The site addressed here on 50S ribosomal protein L7ae from Bacillaceae posed a mixed chemical problem. A short, largely nonpolar strand lay among helices bearing lysine, arginine and glutamate, beside a polar C-terminal tail. A binder had to cover hydrocarbon surface while accommodating both signs of charge and exposed backbone groups. All structures and binding outcomes below were computational predictions, and none was tested by experiment.

Target sequence: MTQKQLNLLGLMQRAGRLTTGEELVVKSVQSGKAAAVVLAEDAGDAVKKKVTDKCRYYNVPVVQAGSREDLGAAVGKEMRVTLAILDEGFAKAFLKLSEGQESS

Starting nanobody (VHH) sequence: QVQLQESGGGLVQAGSSLRLACAATGSVSNIYSMGWYRQAPGKQRGMVAIIKVFGITNYADSVKGRFTISRDNAKNTVYLQMNSLKPEDTATYYCHADTRERGIINGRRSDYWGQGTQVTVSS

A model of the two together, with the target as the first chain:
């Protein structure tokens, strides 16, 4: 995960525009509140499949970026497998920073 | 695996309008962007208009203000409304789709192309 991506996540957290926790992220996707989802590159295969399947169904973009530690730090936790971005402007900015990076 | 079917091309007089359509089938949930490219004889294939997730659009300078791209998500179909057509718009128009592995935006990219539809604008 780049420093620009980390800085942007920090802004989102301070603005109260992130949610975390697999269940809460999925609920935000289902309810239309999630504008994009960030998925840790080291998340387990089962969680990756579940989250990506839900996001595809509800047409919510997914970015794979960072470690579970990176995502945890962004929301004041030790480790998190996924975050939801709850604002379209922030989501577009994060997606733009992520388009030039290959996750795998 | 995405299949693209174009329609709406033809021969028209300068100043006229055409509407191209491109329907996508297959693994359509993996599509990141769809759009149109065109190629005239002796020229390289060039971007005309692209629509991405969130409805973000991008146009070639030569078509701005005359062409409009839109998407019907329910039909997985993109449209190119081409107004005020000029002879220099004459080309084969190709539908293009950019897919990402498992629908992940920065996942492995694959590109799919339609067979092309001819647009001819007579003076």
């Amino acid at each position: 995960m780049t420093q620009k991506q980390l800085n942007l996540l920090g802004l989102m957290q301070r603005a109260g525009r992130l949610t975390t926790g697999e269940e809460l992220v999925v609920k935000s996707v289902q309810s239309g509140k999630a504008a994009a989802v960030v998925l840790a590159e080291d998340a387990g295969d089962a969680v990756k499949k579940k989250v990506t399947d839900k996001c595809r169904y509800y047409n919510v973009p997914v970015v794979q970026a960072g470690s579970r530690e990176d995502l945890g730090a962004a929301v004041g936790k030790e480790m998190r497998v996924t975050l939801a971005i709850l604002d379209e402007g922030f989501a577009k900015a994060f997606l733009k920073l992520s388009e030039g990076q290959e996750s795998s | 695996q995405v299949q693209l079917q174009e329609s709406g091309g033809g021969l028209v007089q300068a100043g006229s309008s055409l509407r191209l359509a491109c329907a996508a089938t297959g693994s359509v949930s993996n599509i990141y962007s769809m759009g149109w490219y065109r190629q005239a004889p002796g020229k390289q294939r060039g971007m005309v208009a692209i629509i991405k997730v969130f409805g973000i659009t991008n146009y070639a300078d030569s078509v701005k203000g005359r062409f409009t791209i839109s998407r019907d998500n329910a039909k997985n179909t993109v449209y190119l409304q081409m107004n005020s057509l000029k002879p220099e718009d004459t080309a084969t128009y190709y539908c293009h789709a950019d897919t990402r592995e498992r629908g992940i935006i920065n996942g492995r990219r694959s590109d799919y192309w339609g067979q092309g539809t001819q647009v001819t604008v007579s003076s």

Residues were numbered sequentially along each chain, without an antibody numbering scheme. In the starting model, binder Y32 (CDR1) and K52 (CDR2) engaged target E99, while the rest of the CDR2 contact was nonpolar. In CDR3, binder I104, I105 and N106 lay along the target strand V62–Q64. All substitutions were in the binder, and each design was built on and compared with the incumbent, the best design up to that point.

In the S29→G/F54→N/I56→F variant, predicted recognition of the target was essentially intact. Binder F54 had rested against target A35, P61, E88, A91, K92 and L95, whereas the small, polar N54 only grazed P61 and L95. F56 retained the contact with target K92, and position 29 stayed marginal. New packing of binder V53 on target N59 and binder I105 on target V63 may have offset the lost ring. The starting design remained the incumbent.

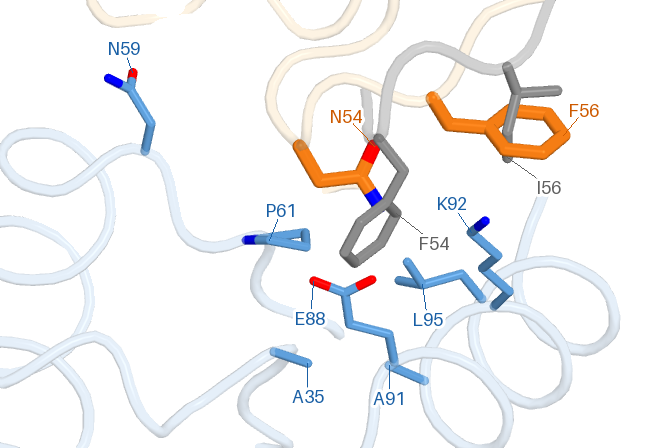
F54→N and I56→F near target A35, P61, K92 and L95, with old side chains in gray, new ones in orange and target residues in blue. In every panel, a dashed line is a polar contact in that particular model; the description keeps to bonds found in a majority of the models.

With N30→P/N106→M, modelled recognition was poorer than in the incumbent. Binder N30 had only brushed target R56, but N106 had hydrogen-bonded to the backbone of target Q64 and to target S103. Methionine lacks the amide side chain, and proline restricts the CDR1 backbone. Either could have mattered, since no reliable pose was obtained.

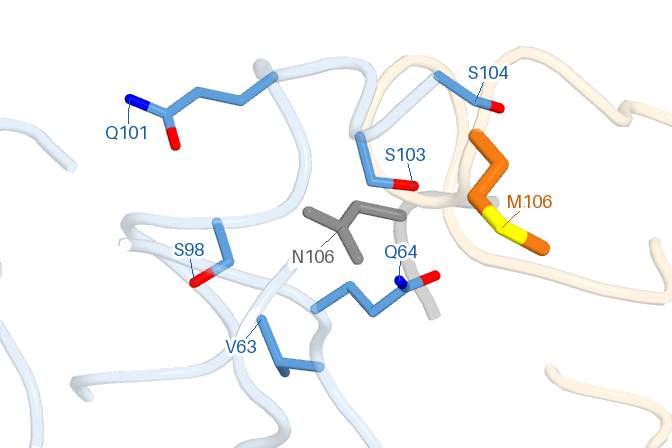
N106→M, overlaid on the earlier design's pose, near target Q64, Q101 and S103.

The binder was altered by S29→H/I105→W, and its predicted grip stayed about as it was. W105 preserved the backbone hydrogen bond to target V62, exchanged packing on target P61 for V63 and E99, and added a hydrogen bond to the target L95 backbone. Binder Y32, however, lost its hold on target E99, so gains and losses may have cancelled. H29 remained peripheral, and neither substitution was retained.

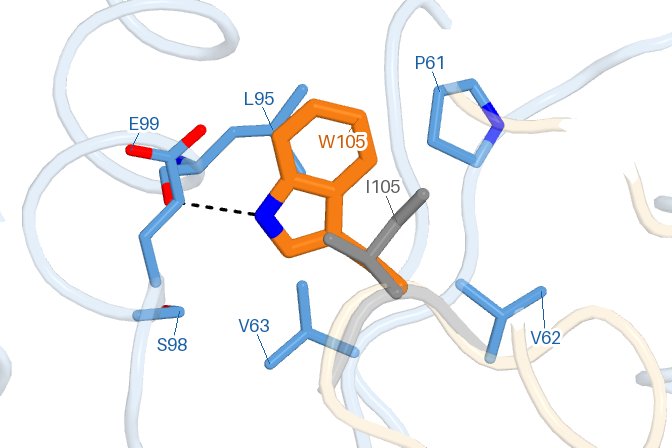
I105→W among target P61, V62, V63, L95 and E99.

For R102→Q/I105→V/N106→Q, the computed binding assessment was roughly unchanged. These CDR3 substitutions removed a charge near target K48 and R56, shortened the side chain on target P61 and L95, and lengthened the amide beside target Q64. The variant could not be placed with confidence, making the tie weak evidence of tolerance, and the incumbent stood.

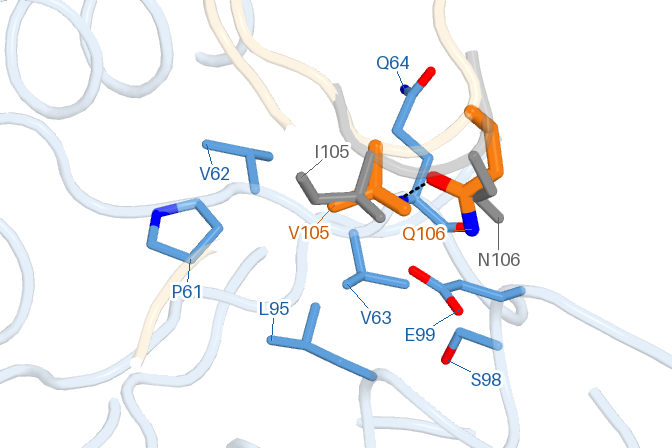
N106→Q and I105→V beside target P61, V62, Q64 and L95.

The predicted effect of G103→A/G107→S was weaker binding. Both glycines flanked the contacting tip of CDR3, with binder G103 just reaching target R56 and V62, and binder G107 just reaching target S103. Glycine permits backbone angles unfavorable to other residues, so the loop may have been strained, although no dependable pose was available to show it.

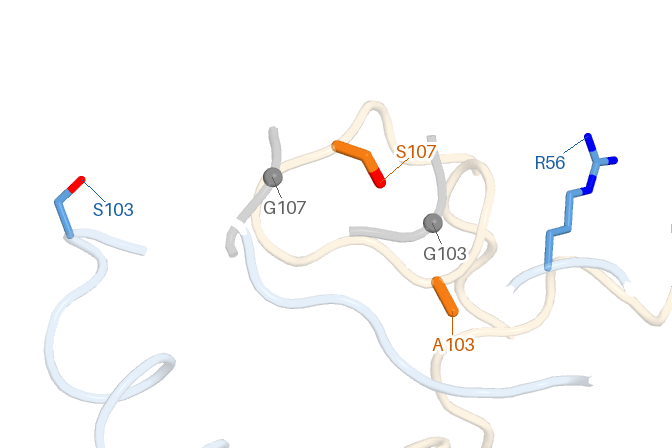
G103→A and G107→S with target R56 and S103.

In the G103→D variant, predicted recognition was poorer. Aspartate might have paired with the neighboring target R56, but no well-defined complex emerged. This single substitution, consistent with the preceding alanine design, suggested that the flexibility or small size of glycine mattered more here than a complementary charge.

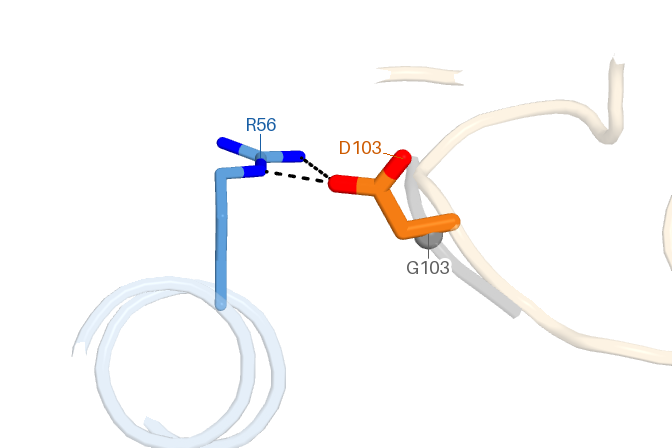
G103→D beside target R56.

With I56→A/R102→Y/I104→L, modelled recognition fell below that of the incumbent. Binder I56 had packed on target K92, and I104 on target T52 and V62–Q64. Alanine offered less surface, leucine branched differently, and tyrosine put a ring at the marginal position 102. With the pose uncertain, their contributions could not be separated.

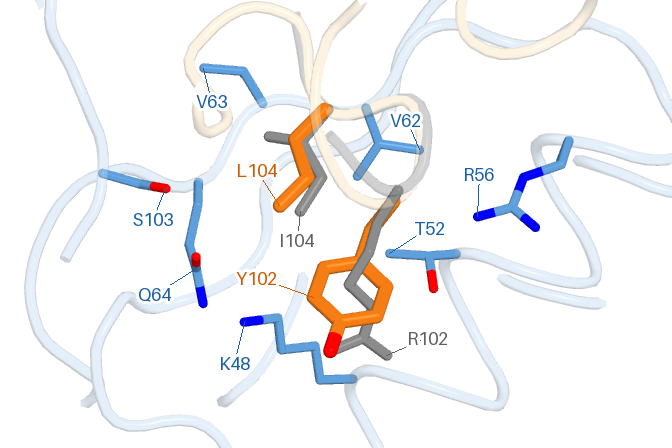
I104→L and R102→Y near target K48, T52, R56 and V62–Q64.

The binder was altered by R102→V/I104→S/I105→K, and its predicted grip loosened. Besides losing the arginine, CDR3 exchanged both isoleucines that had covered the target strand and P61 for polar residues. Serine and lysine were plausibly poor partners for this nonpolar surface, though the new contacts were unresolved.

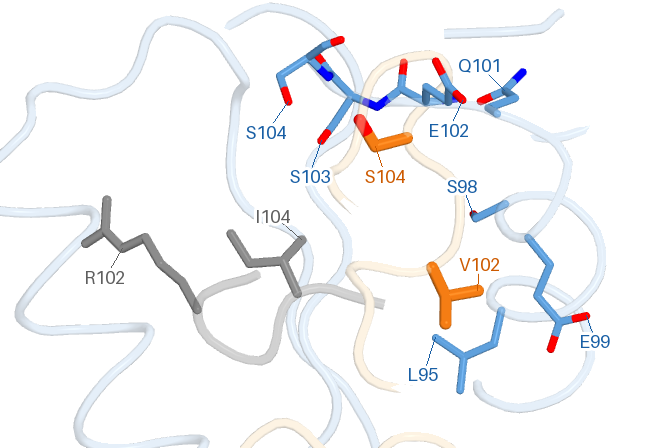
R102→V and I104→S, overlaid on the earlier design's pose, with target L95, E99 and Q101–S104.

For Y32→R/N106→Q, the computed assessment was weaker than for the incumbent. Binder Y32 had both packed against and hydrogen-bonded to target E99. Arginine offered a complementary charge but no aromatic ring, and glutamine moved the amide that had bonded to target Q64 farther out. No trustworthy pose showed either new residue finding a partner.

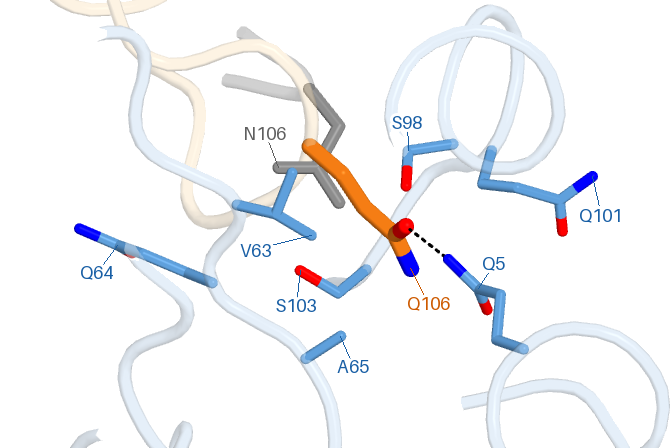
N106→Q near target V63, Q64 and S103.

S29→G/Y32→G/N106→V was expected to weaken binding. Binder S29 had scarcely met target R56, but the other substitutions removed the phenol at target E99 and the amide at target Q64. Losing polar contacts in both CDR1 and CDR3 was a reasonable explanation, unconfirmed by any settled pose.

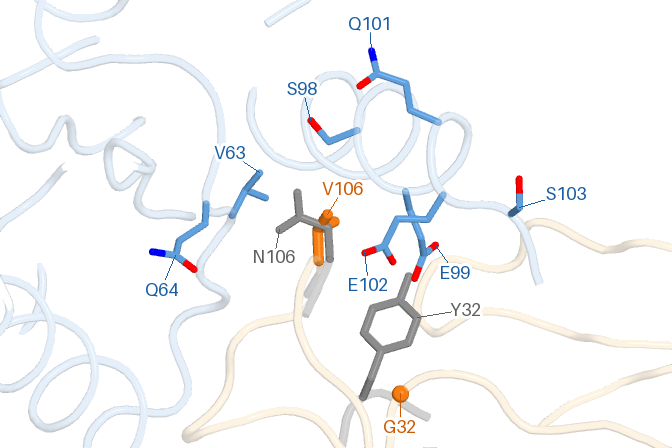
N106→V and Y32→G near target Q64, E99 and S103.

In the R102→Y/N106→T variant, predicted recognition was poorer. Tyrosine replaced the arginine at the edge of target K48, T52 and R56, and a shorter, branched hydroxyl side chain replaced the amide near target Q64. The geometry was too uncertain to assign the loss to either.

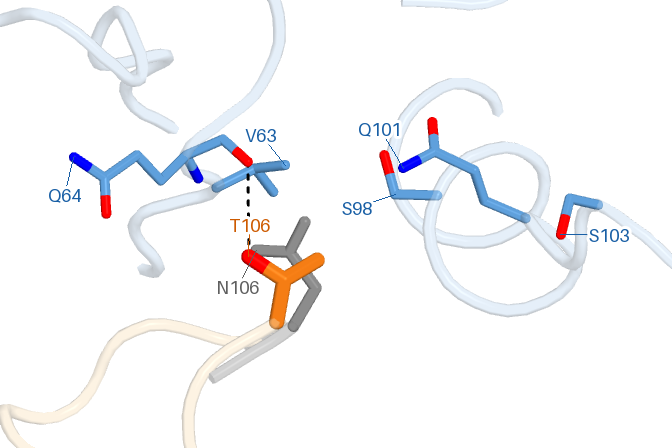
N106→T beside target Q64, Q101 and S103.

With I105→V/N106→Y, modelled recognition was below that of the incumbent. Valine had less reach toward target P61 and L95, while tyrosine required far more room between the target strand and tail. Either might have disturbed the backbone pairing of CDR3, but the model gave no firm placement.

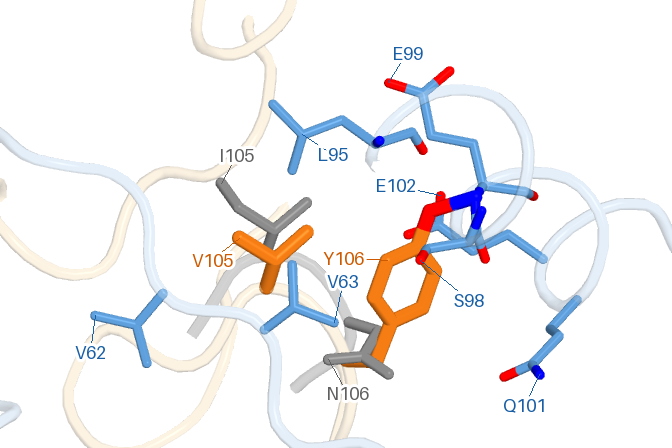
N106→Y and I105→V near target V62, V63, L95 and Q101.

The binder was altered by N106→T alone, and its predicted grip loosened. Threonine could in principle have replaced the hydrogen bond from asparagine to the target Q64 backbone, yet no reliable pose resulted. In the starting background, a hydroxyl thus appeared an inadequate replacement for the amide.

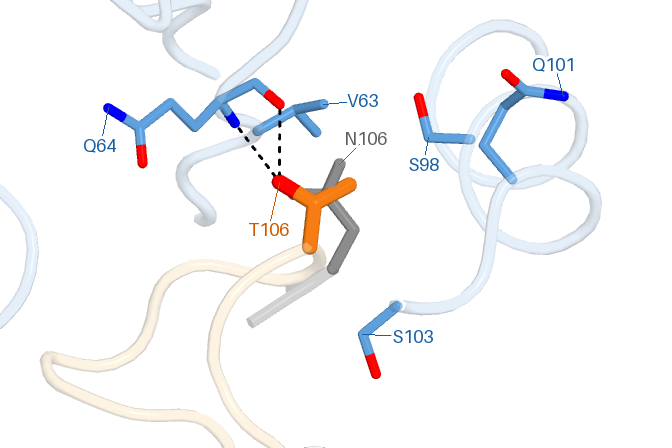
N106→T with target V63, Q64 and S103.

For Y32→F/G103→D/I105→V, computed binding was weakened. Phenylalanine lacked the hydroxyl that had bonded to target E99, and valine trimmed the side chain on target P61 and L95. Because G103→D had been unfavorable alone, this poorly placed variant said little about the other substitutions.

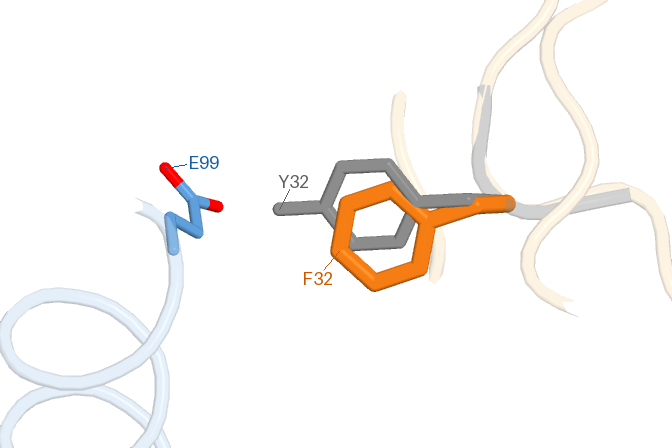
Y32→F, overlaid on the earlier design's pose, beside target E99.

The predicted effect of V53→P/R102→D/N106→T was much stronger binding, and this design became the incumbent. Binder R102 had carried a positive charge near target K48 and R56, whereas D102 formed a salt bridge with K48. Binder P53 packed on target L95, where V53 had met P61, and binder I105 gained target V63. T106 kept hydrogen bonds to the target Q64 and S103 backbones but lost another to S103. Since N106→T had been unfavorable alone, the gain presumably depended on the charge reversal, a stiffer CDR2, or their combination with threonine.

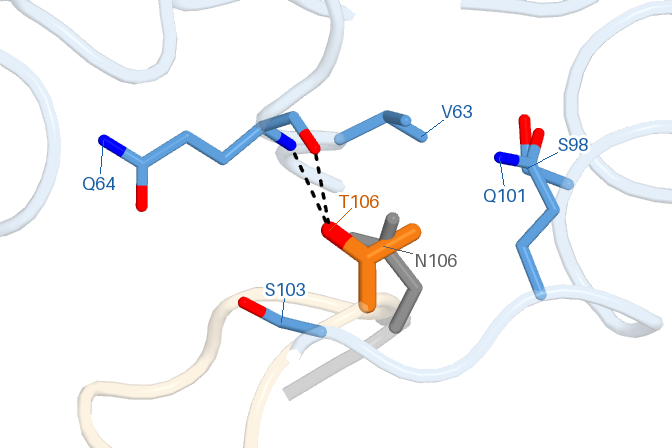
N106→T near target Q64, S98, Q101 and S103.

In the F54→Y variant, predicted recognition was better, and the tyrosine was carried forward. The ring still packed on target A35, P61, E88 and K92, though no longer on A91 or L95, and Y54 gained a hydrogen bond to the A35 backbone. Elsewhere, binder R100 bonded to the target E99 backbone and binder I105 packed on E99. This isolated substitution suggested that the pocket rewarded a ring able to donate a hydrogen bond.

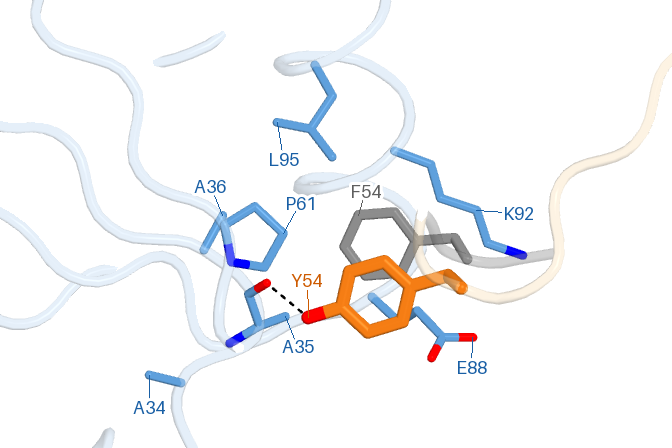
F54→Y among target A35, P61, E88, K92 and L95.

With Y54→H/N58→E, modelled recognition improved over the incumbent, and both substitutions were retained. H54 kept the bond to the target A35 backbone and the packing on A35, E88 and K92, and added a hydrogen bond to E88. It gave up target P61, and binder I104 lost target V63. Binder position 58 made no stable contact before or after. The imidazole, with polar groups on both sides of its ring, was the more evident explanation, but an indirect effect of E58 was not excluded.

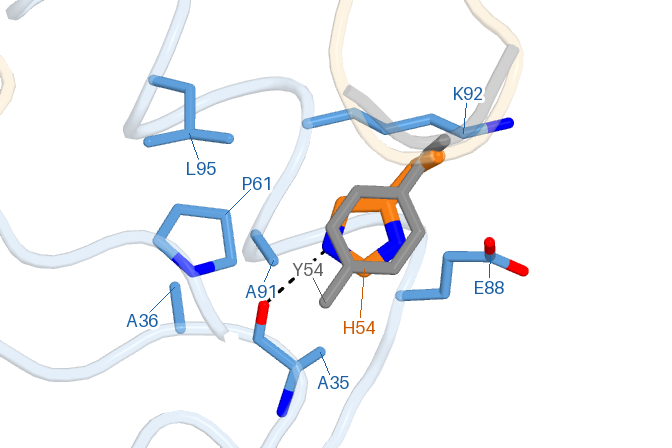
Y54→H near target A35, P61, E88 and K92.

The binder was altered by R100→K/I104→Q, and its predicted grip loosened greatly. Binder R100 had hydrogen-bonded to the target E99 backbone, and I104 had packed on target Q64. Lysine kept the charge without the guanidinium geometry, and glutamine made a nonpolar contact polar. No credible pose remained to distinguish these effects, and the variant was set aside.

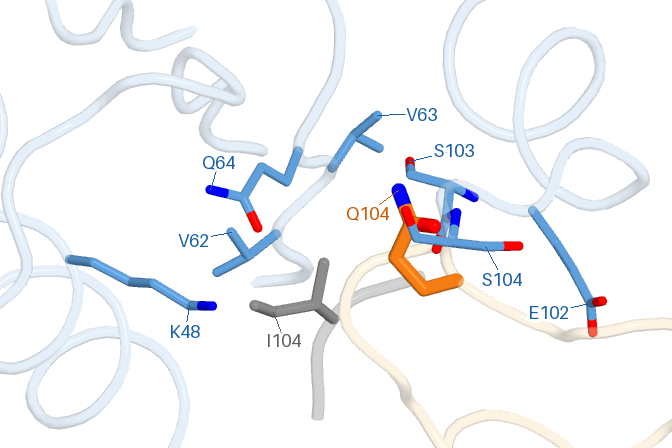
I104→Q, overlaid on the earlier design's pose, near target K48, V62–Q64 and S103.

For S29→K/H54→Y/D102→T, computed binding was far weaker than for the incumbent. K29 replaced packing on target R56 with hydrogen bonds to its backbone and to target N59. Y54 kept the bond to target A35 and packed more widely but lacked the bond to E88, and binder P53 lost target P61. D102 had been only marginally in contact in the incumbent, and T102 bonded through its backbone to target R56. These contacts did not explain so large a drop. Adding a positive charge and removing a negative one near target K48 and R56 may have contributed.

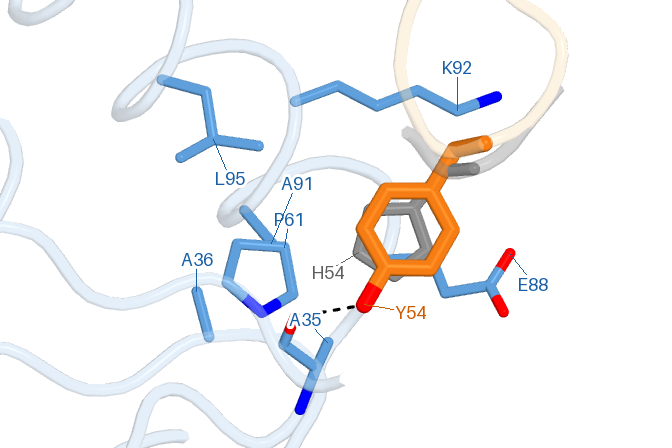
H54→Y among target A35, P61, E88, K92 and L95.

The best design overall carried V53→P/F54→H/N58→E/R102→D/N106→T. It was predicted to bind far better than the starting nanobody, with a confidently modelled interface.

Final sequence: QVQLQESGGGLVQAGSSLRLACAATGSVSNIYSMGWYRQAPGKQRGMVAIIKPHGITEYADSVKGRFTISRDNAKNTVYLQMNSLKPEDTATYYCHADTREDGIITGRRSDYWGQGTQVTVSS

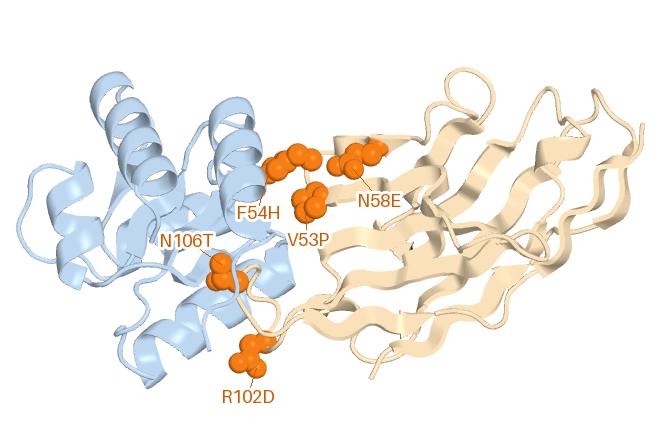
The final complex, with the target in pale blue, the binder in pale orange and side chains differing from the start as orange spheres.

Taken together, the predictions favored a CDR3 paired with the target strand. Binder I105 supplied a backbone bond to target V62 and nonpolar cover for P61–V63, I104 packed on target Q64, and T106 bonded to the Q64 and S103 backbones. Threonine suited position 106 only alongside P53 and D102. In CDR2, the predictions favored a hydrogen-bonding ring at position 54 that could reach the target A35 backbone, ideally with E88 as well, flanked by nonpolar P53 and I56 on target P61 and K92. Target E99 was held by the phenol of binder Y32, the charge of K52 and a bond from R100 to its backbone.

Near target K48 and R56, the best models had small polar residues at binder positions 29 and 30 and an acid at 102, although its salt bridge did not persist in the final design. The predictions argued against replacing binder G103 and, less directly because other substitutions accompanied them, against polar residues at 104, nonpolar or bulky residues at 106, and added positive charge facing this basic helix.